# Mutating a minibinder against a SufBD core domain protein

The target was a bacterial SUF system FeS cluster assembly SufBD core domain-containing protein.

Target sequence: MVLDKPGKKDLVVDFGREGEEVEVLGLVIADQPGDYYLKILVDHKIGKTFGRVMVRGIAKNGAKIQVEGMIKIVKDANGVDDFLEMRLLLLDAKSQAVAEPKLEIEANEVKASHAATVGKIDDEELFYLQSRGIKQGEAEKLIVTGFLNQVIDKIEDPIVKSKLKAVEY

Starting binder sequence: HRKVKLKVELDKTGENEGTVLIQTEDGVNGLKLPYKLVEKDDKKYLFTESKIRPRANGSLDAESAPGVLLELNDDGKSITLDVDDNN

Every structure and outcome below came from computer prediction rather than laboratory measurement.

## V28A and E49D

The first candidate changed two loop residues in the starting binder, the initial working design. Val28 rested against target Leu90 and shared a backbone hydrogen bond with Ala97, while Glu49 grazed target His114.

The pair was predicted to improve binding and was carried forward. Ala28 kept the backbone bond but lost the Leu90 contact, and Asp49 still only grazed His114. These contacts did not explain the gain, and neither mutation could be credited alone.

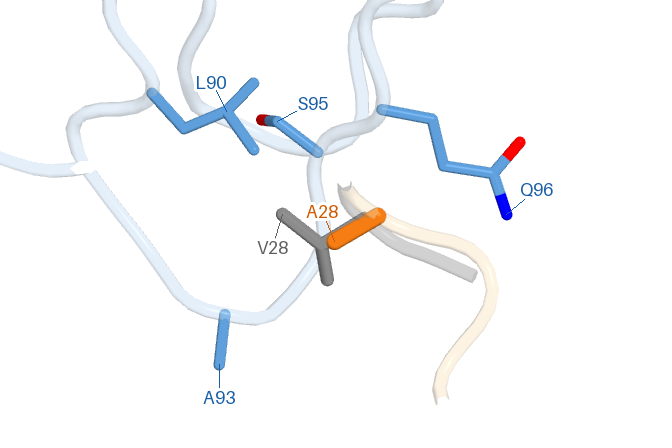
V28A, with the old side chain in gray, the new one in orange, and target Leu90, Ala93, Ser95 and Gln96 in blue. Each close-up shows one of several predicted models, with close polar atoms joined by dashes; the text goes by what most predictions agree on, which may be fewer bonds.

## K32E

Lys32, on binder strand 3, lay against target Val98 and Glu100 and made a backbone hydrogen bond with Ala99. Glutamate here was computed to be unfavorable, so lysine stayed.

Glu32 kept the backbone bond and gained a hydrogen bond to target Gln66, but it placed a negative charge beside Glu100. Repulsion probably outweighed the new bond.

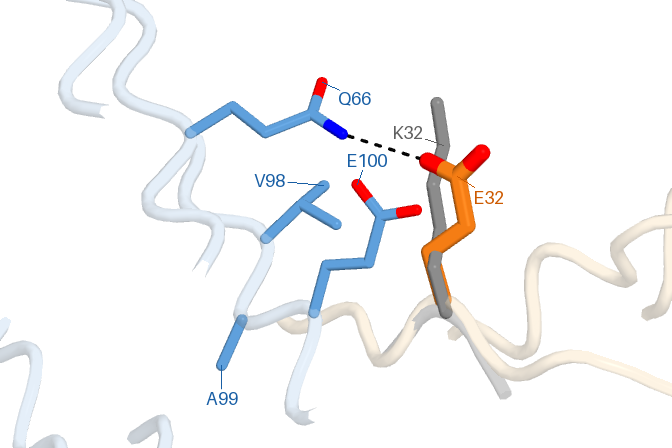
K32E beside target Gln66, Val98, Ala99 and Glu100.

## A28N and V83E

Binder Ala28 held target Ala97 through its backbone, while loop residue Val83 had no lasting target contact. Changing them to asparagine and glutamate left predicted binding about the same, and neither was kept.

Asn28 added a hydrogen bond to the backbone of target Ala93. Such a bond may merely repay the cost of taking polar groups away from water.

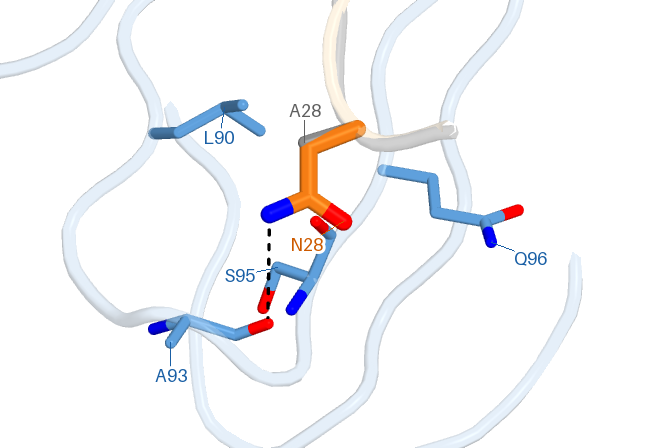
A28N with target Leu90, Ala93, Ser95 and Gln96.

## F47L and G67N

Neither Phe47, on binder strand 4, nor Gly67, in a loop, consistently touched the target. With leucine and asparagine in their places, the candidate was more likely to bind, by the model, and became the working design.

The new residues also stayed off the target, so contacts offered no explanation. One or both may have acted through the binder's own fold.

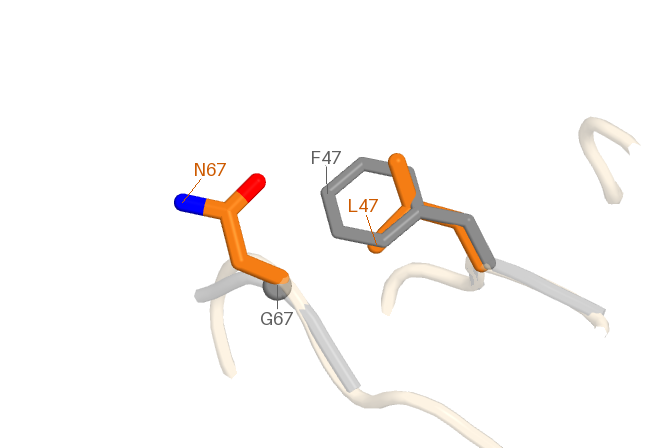
F47L and G67N, with no target residue near enough to show.

## A28D and L31F

This candidate replaced Ala28, the backbone partner of target Ala97, and strand 3 residue Leu31, which lightly brushed target Val98, Ala99, Ala116 and Val118. It was predicted to impair binding and was dropped.

Asp28 formed a salt bridge with target Lys120, Phe31 pressed against Ala99, Ala116 and Val118, and binder Asn29 reached target Leu90. The added contacts did not account for the loss, though ring crowding or the cost of partly burying a charge could have contributed.

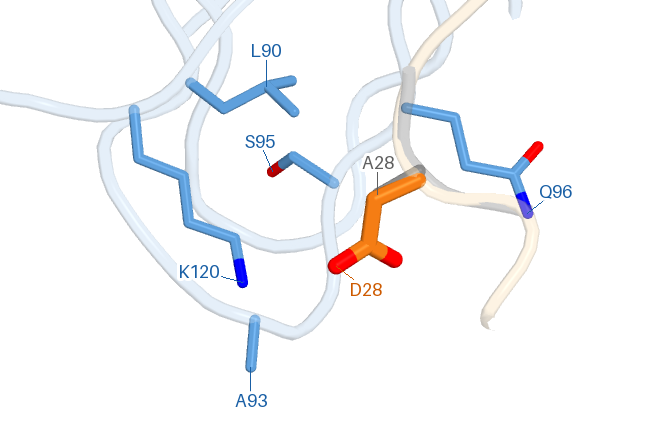
A28D among target Leu90, Ala93, Gln96 and Lys120.

## N87I

Asn87, the binder's C-terminal residue, had no regular partner on the target. Isoleucine was computed to be roughly neutral and was not adopted. It found no partner either, so its hydrophobic surface probably went unused.

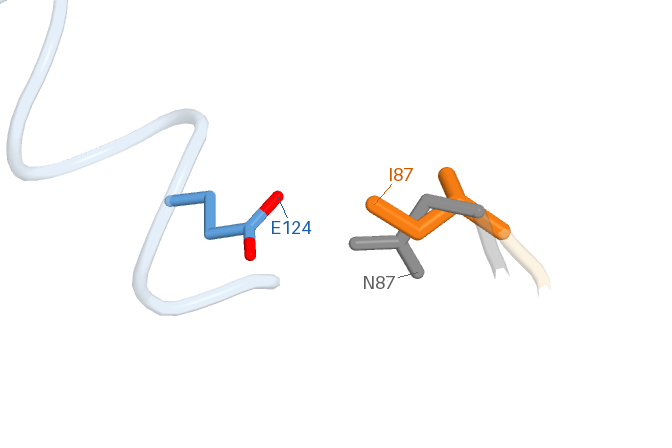
N87I shown with target Glu124.

## L60K

Leu60, on binder strand 6, was hydrogen-bonded backbone to backbone with target Val118. Lysine was predicted to impair binding severely, and the working design kept leucine.

The model could not place this candidate reliably on the target, so its contacts were unknown. A charge near hydrophobic Val118 may have disrupted strand pairing, or the binder may have needed leucine to support its own strand.

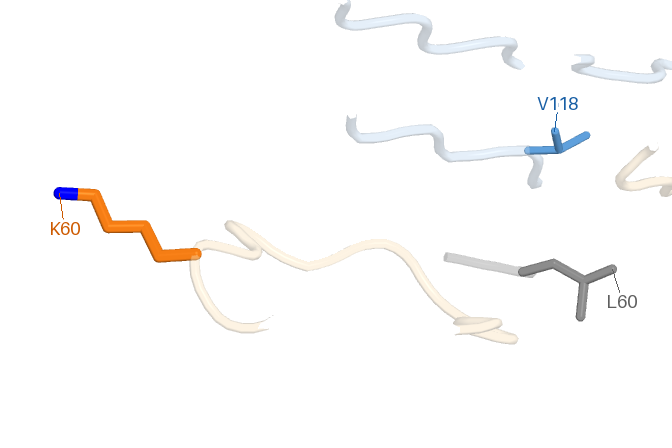
L60K overlaid on the working design's pose, with target Val118.

## E63N

Glu63, also on binder strand 6, only skimmed target His114 and Ala115. With asparagine, the candidate was about as likely to bind, by the model, and Glu63 stayed. Asn63 made the same marginal contacts, suggesting that the charge mattered little here.

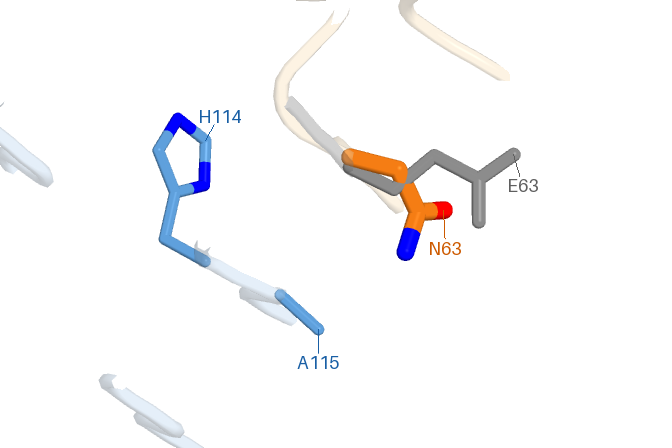
E63N next to target His114 and Ala115.

## L31K and K32H

Two neighbors on binder strand 3 changed together. Leu31 had brushed target Val98, Ala99, Ala116 and Val118, while Lys32 had contacted target Gln66, Val98 and Glu100 and bonded to the Ala99 backbone.

The combination was computed to be strongly unfavorable and was discarded. No trustworthy arrangement of the complex emerged. Lys31 may have put a charge among nonpolar groups, and mostly neutral histidine would have complemented Glu100 less well, but the effects could not be separated.

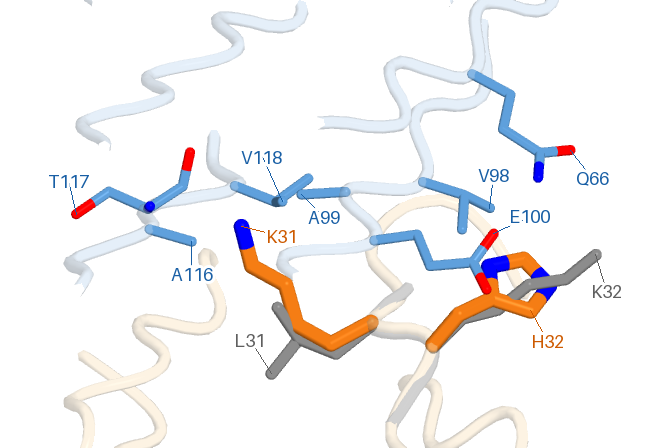
L31K and K32H overlaid on the working design's pose, with target Gln66, Val98, Ala99, Glu100, Ala116 and Val118.

## N87F

The binder's terminal Asn87, still without a stable target contact, became phenylalanine. Predicted binding hardly changed, and asparagine remained. Like isoleucine, the ring made no persistent contact, which suggested that this end contributed little to the interface.

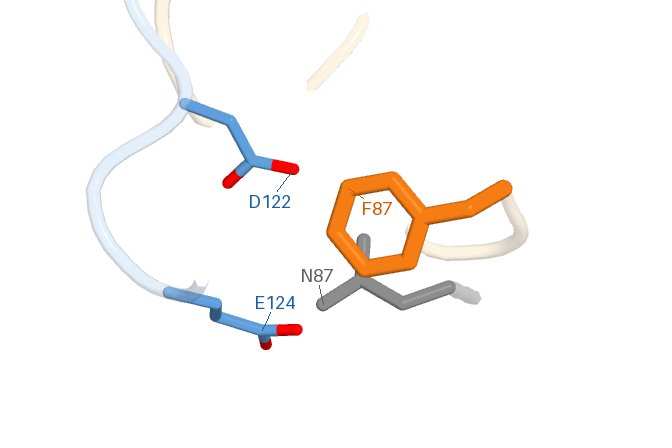
N87F shown with target Asp122 and Glu124.

## L21K and N29D

Leu21, on binder strand 2, leaned on target Val98, and Asn29, on strand 3, met target Val118. Making both charged left the candidate far less likely to bind, by the model, and it was set aside.

Lys21 nearly lost touch with Val98. Asp29 stayed against Val118, and both it and binder Asp26 formed salt bridges with target Lys120. Those apparently could not offset lost hydrophobic packing, a charge against valine, or both.

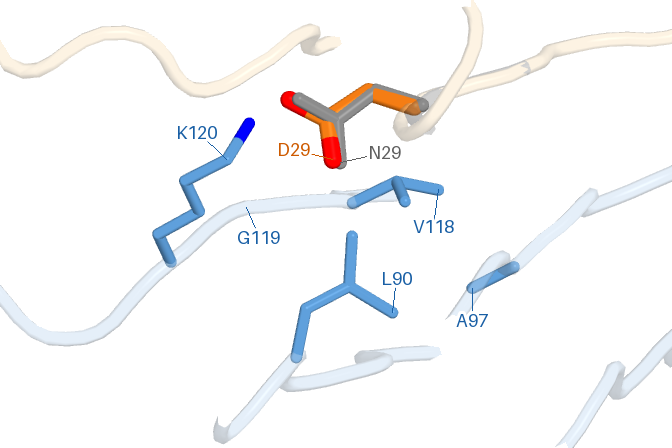
N29D with target Leu90, Val118, Gly119 and Lys120.

## G30F

Gly30, on binder strand 3, made backbone hydrogen bonds with target Ala97 and Ala99. Phenylalanine was predicted to impair binding greatly, so glycine was retained.

The backbone bonds survived and the ring lay against target Gln96, Ala97 and Val98, but binder Leu21 lost its contact with Val98. Glycine's lack of a side chain probably left room for the surrounding residues to fit closely.

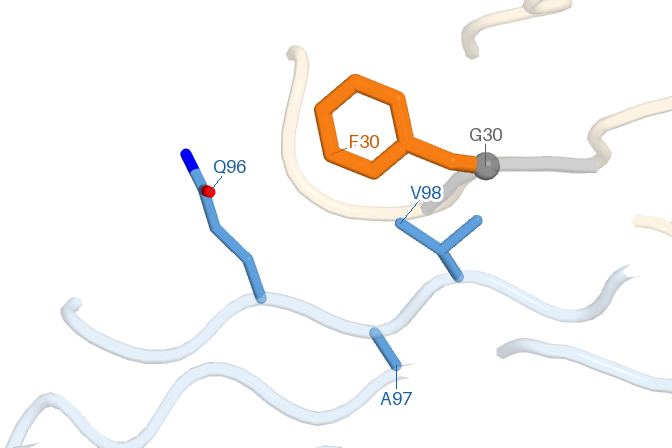
G30F beside target Gln96, Ala97 and Val98.

## S59N

Ser59, on binder strand 6, made glancing contact with target Val118, Gly119 and Lys120. Asparagine was computed to be neither favorable nor unfavorable and was not kept.

Asn59 settled against Gly119 and hydrogen-bonded to the Lys120 backbone, while binder Asp61 gained packing against target Thr117. Again, new polar contacts may only have replaced interactions with water.

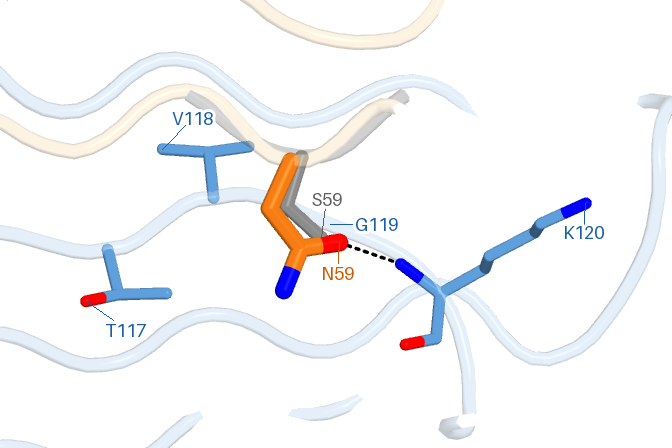
S59N alongside target Thr117, Val118, Gly119 and Lys120.

## N29I

Binder Asn29 had held its polar side chain against target Val118. Isoleucine was predicted to improve binding, and it entered the working design.

Ile29 contacted target Leu90, Val118, Gly119 and Lys120. Binder Asp26 also gained a salt bridge with Lys120, and binder Asp61 gained packing against target Thr117. The branched hydrocarbon likely covered the nonpolar Leu90 and Val118 patch better than an amide could. As the only mutation, it could be credited with the gain.

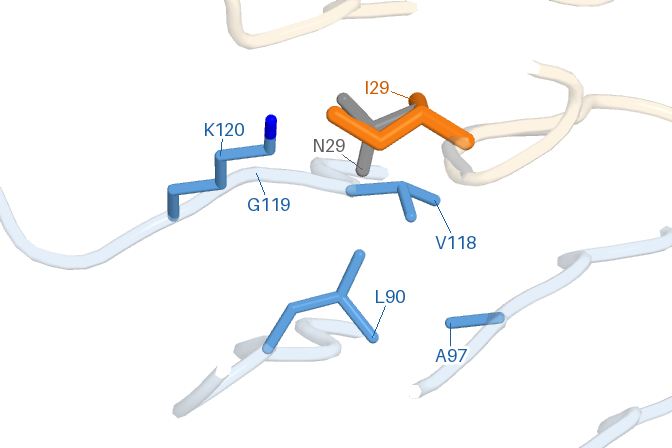
N29I among target Leu90, Ala97, Val118, Gly119 and Lys120.

## A28L and L33P

Binder Ala28 bonded to the backbone of target Ala97, and Leu33, on strand 3, sat against target Pro101. Replacing them with leucine and proline was computed to be unfavorable, and the working design stood.

Leu28 reached target Ala93, but Pro33 scarcely met Pro101, and binder Lys32 lost contact with target Val98. Proline lacks a backbone NH and often distorts strands, making it a plausible cause, although it was not tested alone.

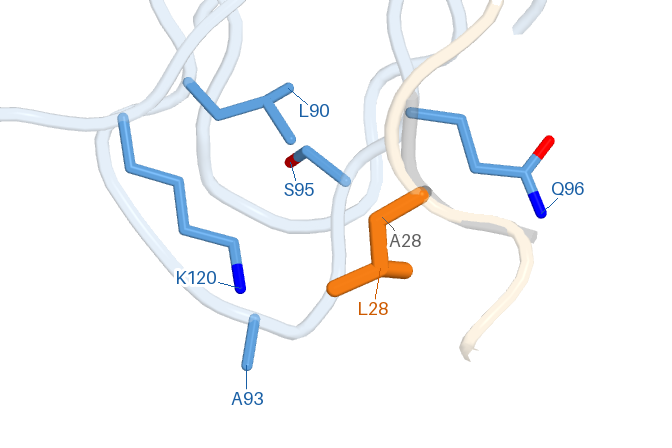
A28L with target Leu90, Ala93, Gln96 and Lys120.

## D26N and K32R

Binder loop residue Asp26 formed a salt bridge with target Lys120, while Lys32 contacted target Val98, Ala99 and Glu100. The mutations made little difference to predicted binding and were not carried forward.

The salt bridge disappeared, as did binder Ile29's contact with Lys120. Arg32 lost Val98 but kept its Ala99 backbone bond and its place against Glu100. Unless opposing effects canceled, the bridge was dispensable and either positive residue suited position 32.

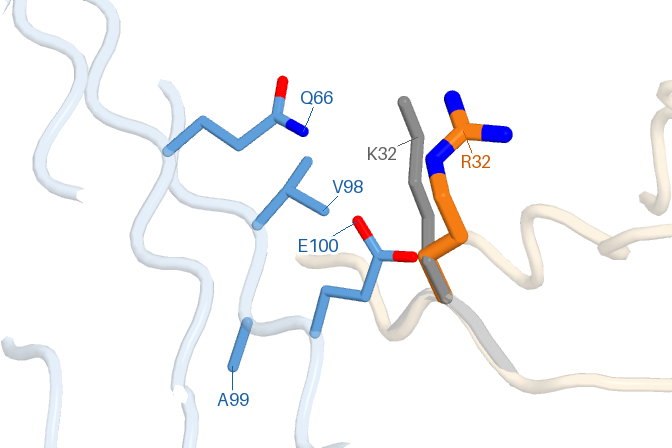
K32R beside target Gln66, Val98, Ala99 and Glu100.

## L31K and N57D

Binder Leu31 loosely bordered target Val98, Ala99, Ala116 and Val118, and loop residue Asn57 just reached target Asp122. By the model, this candidate was much less likely to bind, and it was rejected.

Lys31 lay against Ala99, Ala116 and Val118 and hydrogen-bonded to the Ala116 backbone, probably poor compensation for burying a charge. Asp57 brought a like charge near Asp122. Both candidates containing L31K fared very poorly, casting suspicion on the lysine, though each carried another plausible liability.

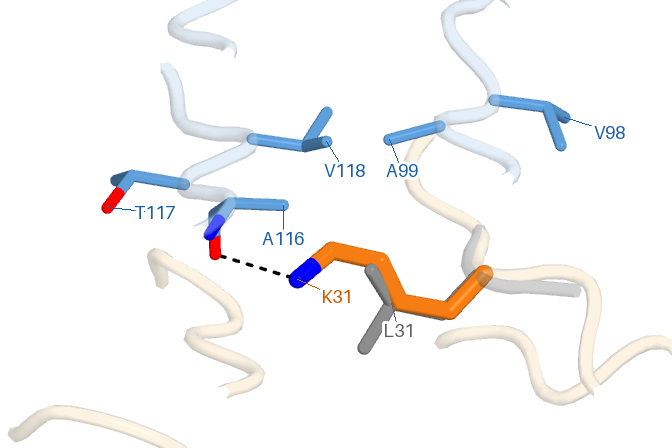
L31K among target Val98, Ala99, Ala116, Thr117 and Val118.

## L31M and D61V

Binder Leu31, at the edge of the same nonpolar patch, became methionine. Asp61, on strand 6, which touched and hydrogen-bonded to target Thr117, became valine. The pair was computed to be about neutral and was not adopted.

Met31 fitted against target Ala116, Thr117 and Val118, while Val61 kept the Thr117 contact without the hydrogen bond. Both may have been tolerated, or closer packing may have balanced the lost bond.

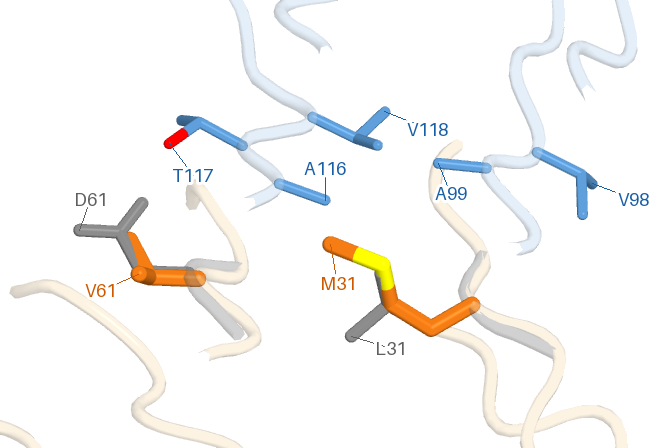
L31M and D61V with target Val98, Ala99, Ala116, Thr117 and Val118.

## The final design: V28A, N29I, F47L, E49D and G67N

The best design overall was the one completed by N29I. With these five mutations, it was far more likely to bind than the starting binder, by the model, and its interface was predicted with confidence.

Final binder sequence: HRKVKLKVELDKTGENEGTVLIQTEDGAIGLKLPYKLVEKDDKKYLLTDSKIRPRANGSLDAESAPNVLLELNDDGKSITLDVDDNN

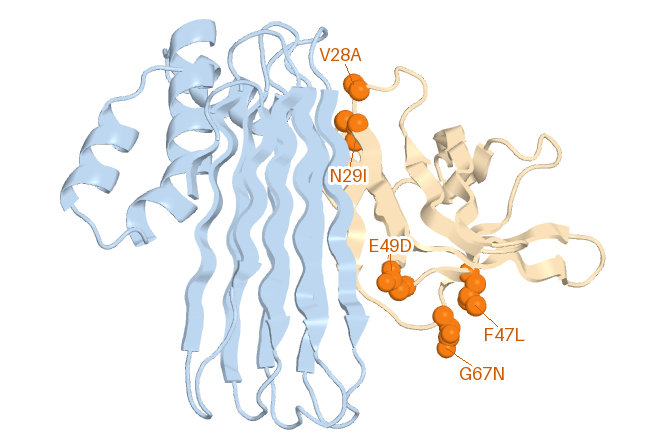
The final complex, with the target in pale blue, the binder in pale orange and the side chains that differ from the start as orange spheres.

## What this target wanted from a binder

The predictions favored an interface built on backbone pairing with two target strands. Binder Ala28, Gly30 and Lys32 bonded to the stretch containing target Ala97 and Ala99, while binder Leu60, Ala62 and Ser64 paired with target Val118, Ala116 and His114. Binder Ser50 and Asp61 added hydrogen bonds to target His114 and Thr117.

Single mutations gave the clearest preferences. The predictions favored hydrophobic isoleucine at binder position 29, glycine over a bulky ring at 30, leucine over lysine at 60, and a positive rather than negative side chain at 32, beside target Glu100. Paired mutations suggested, less firmly, leucine at 21 and 33, leucine or methionine at 31, and alanine or asparagine at 28. Leu47, Asp49 and Asn67 arrived in favorable candidates, but their individual roles remained unknown.

The changes to avoid, by these predictions, were charges against the target's nonpolar patches, acidic residues beside its acidic ones, bulk at position 30 and possibly proline in strand 3. Extra hydrogen bonds and salt bridges did not reliably help. The clearest predicted gain came with covering target Leu90 and Val118 while leaving the backbone pairing intact.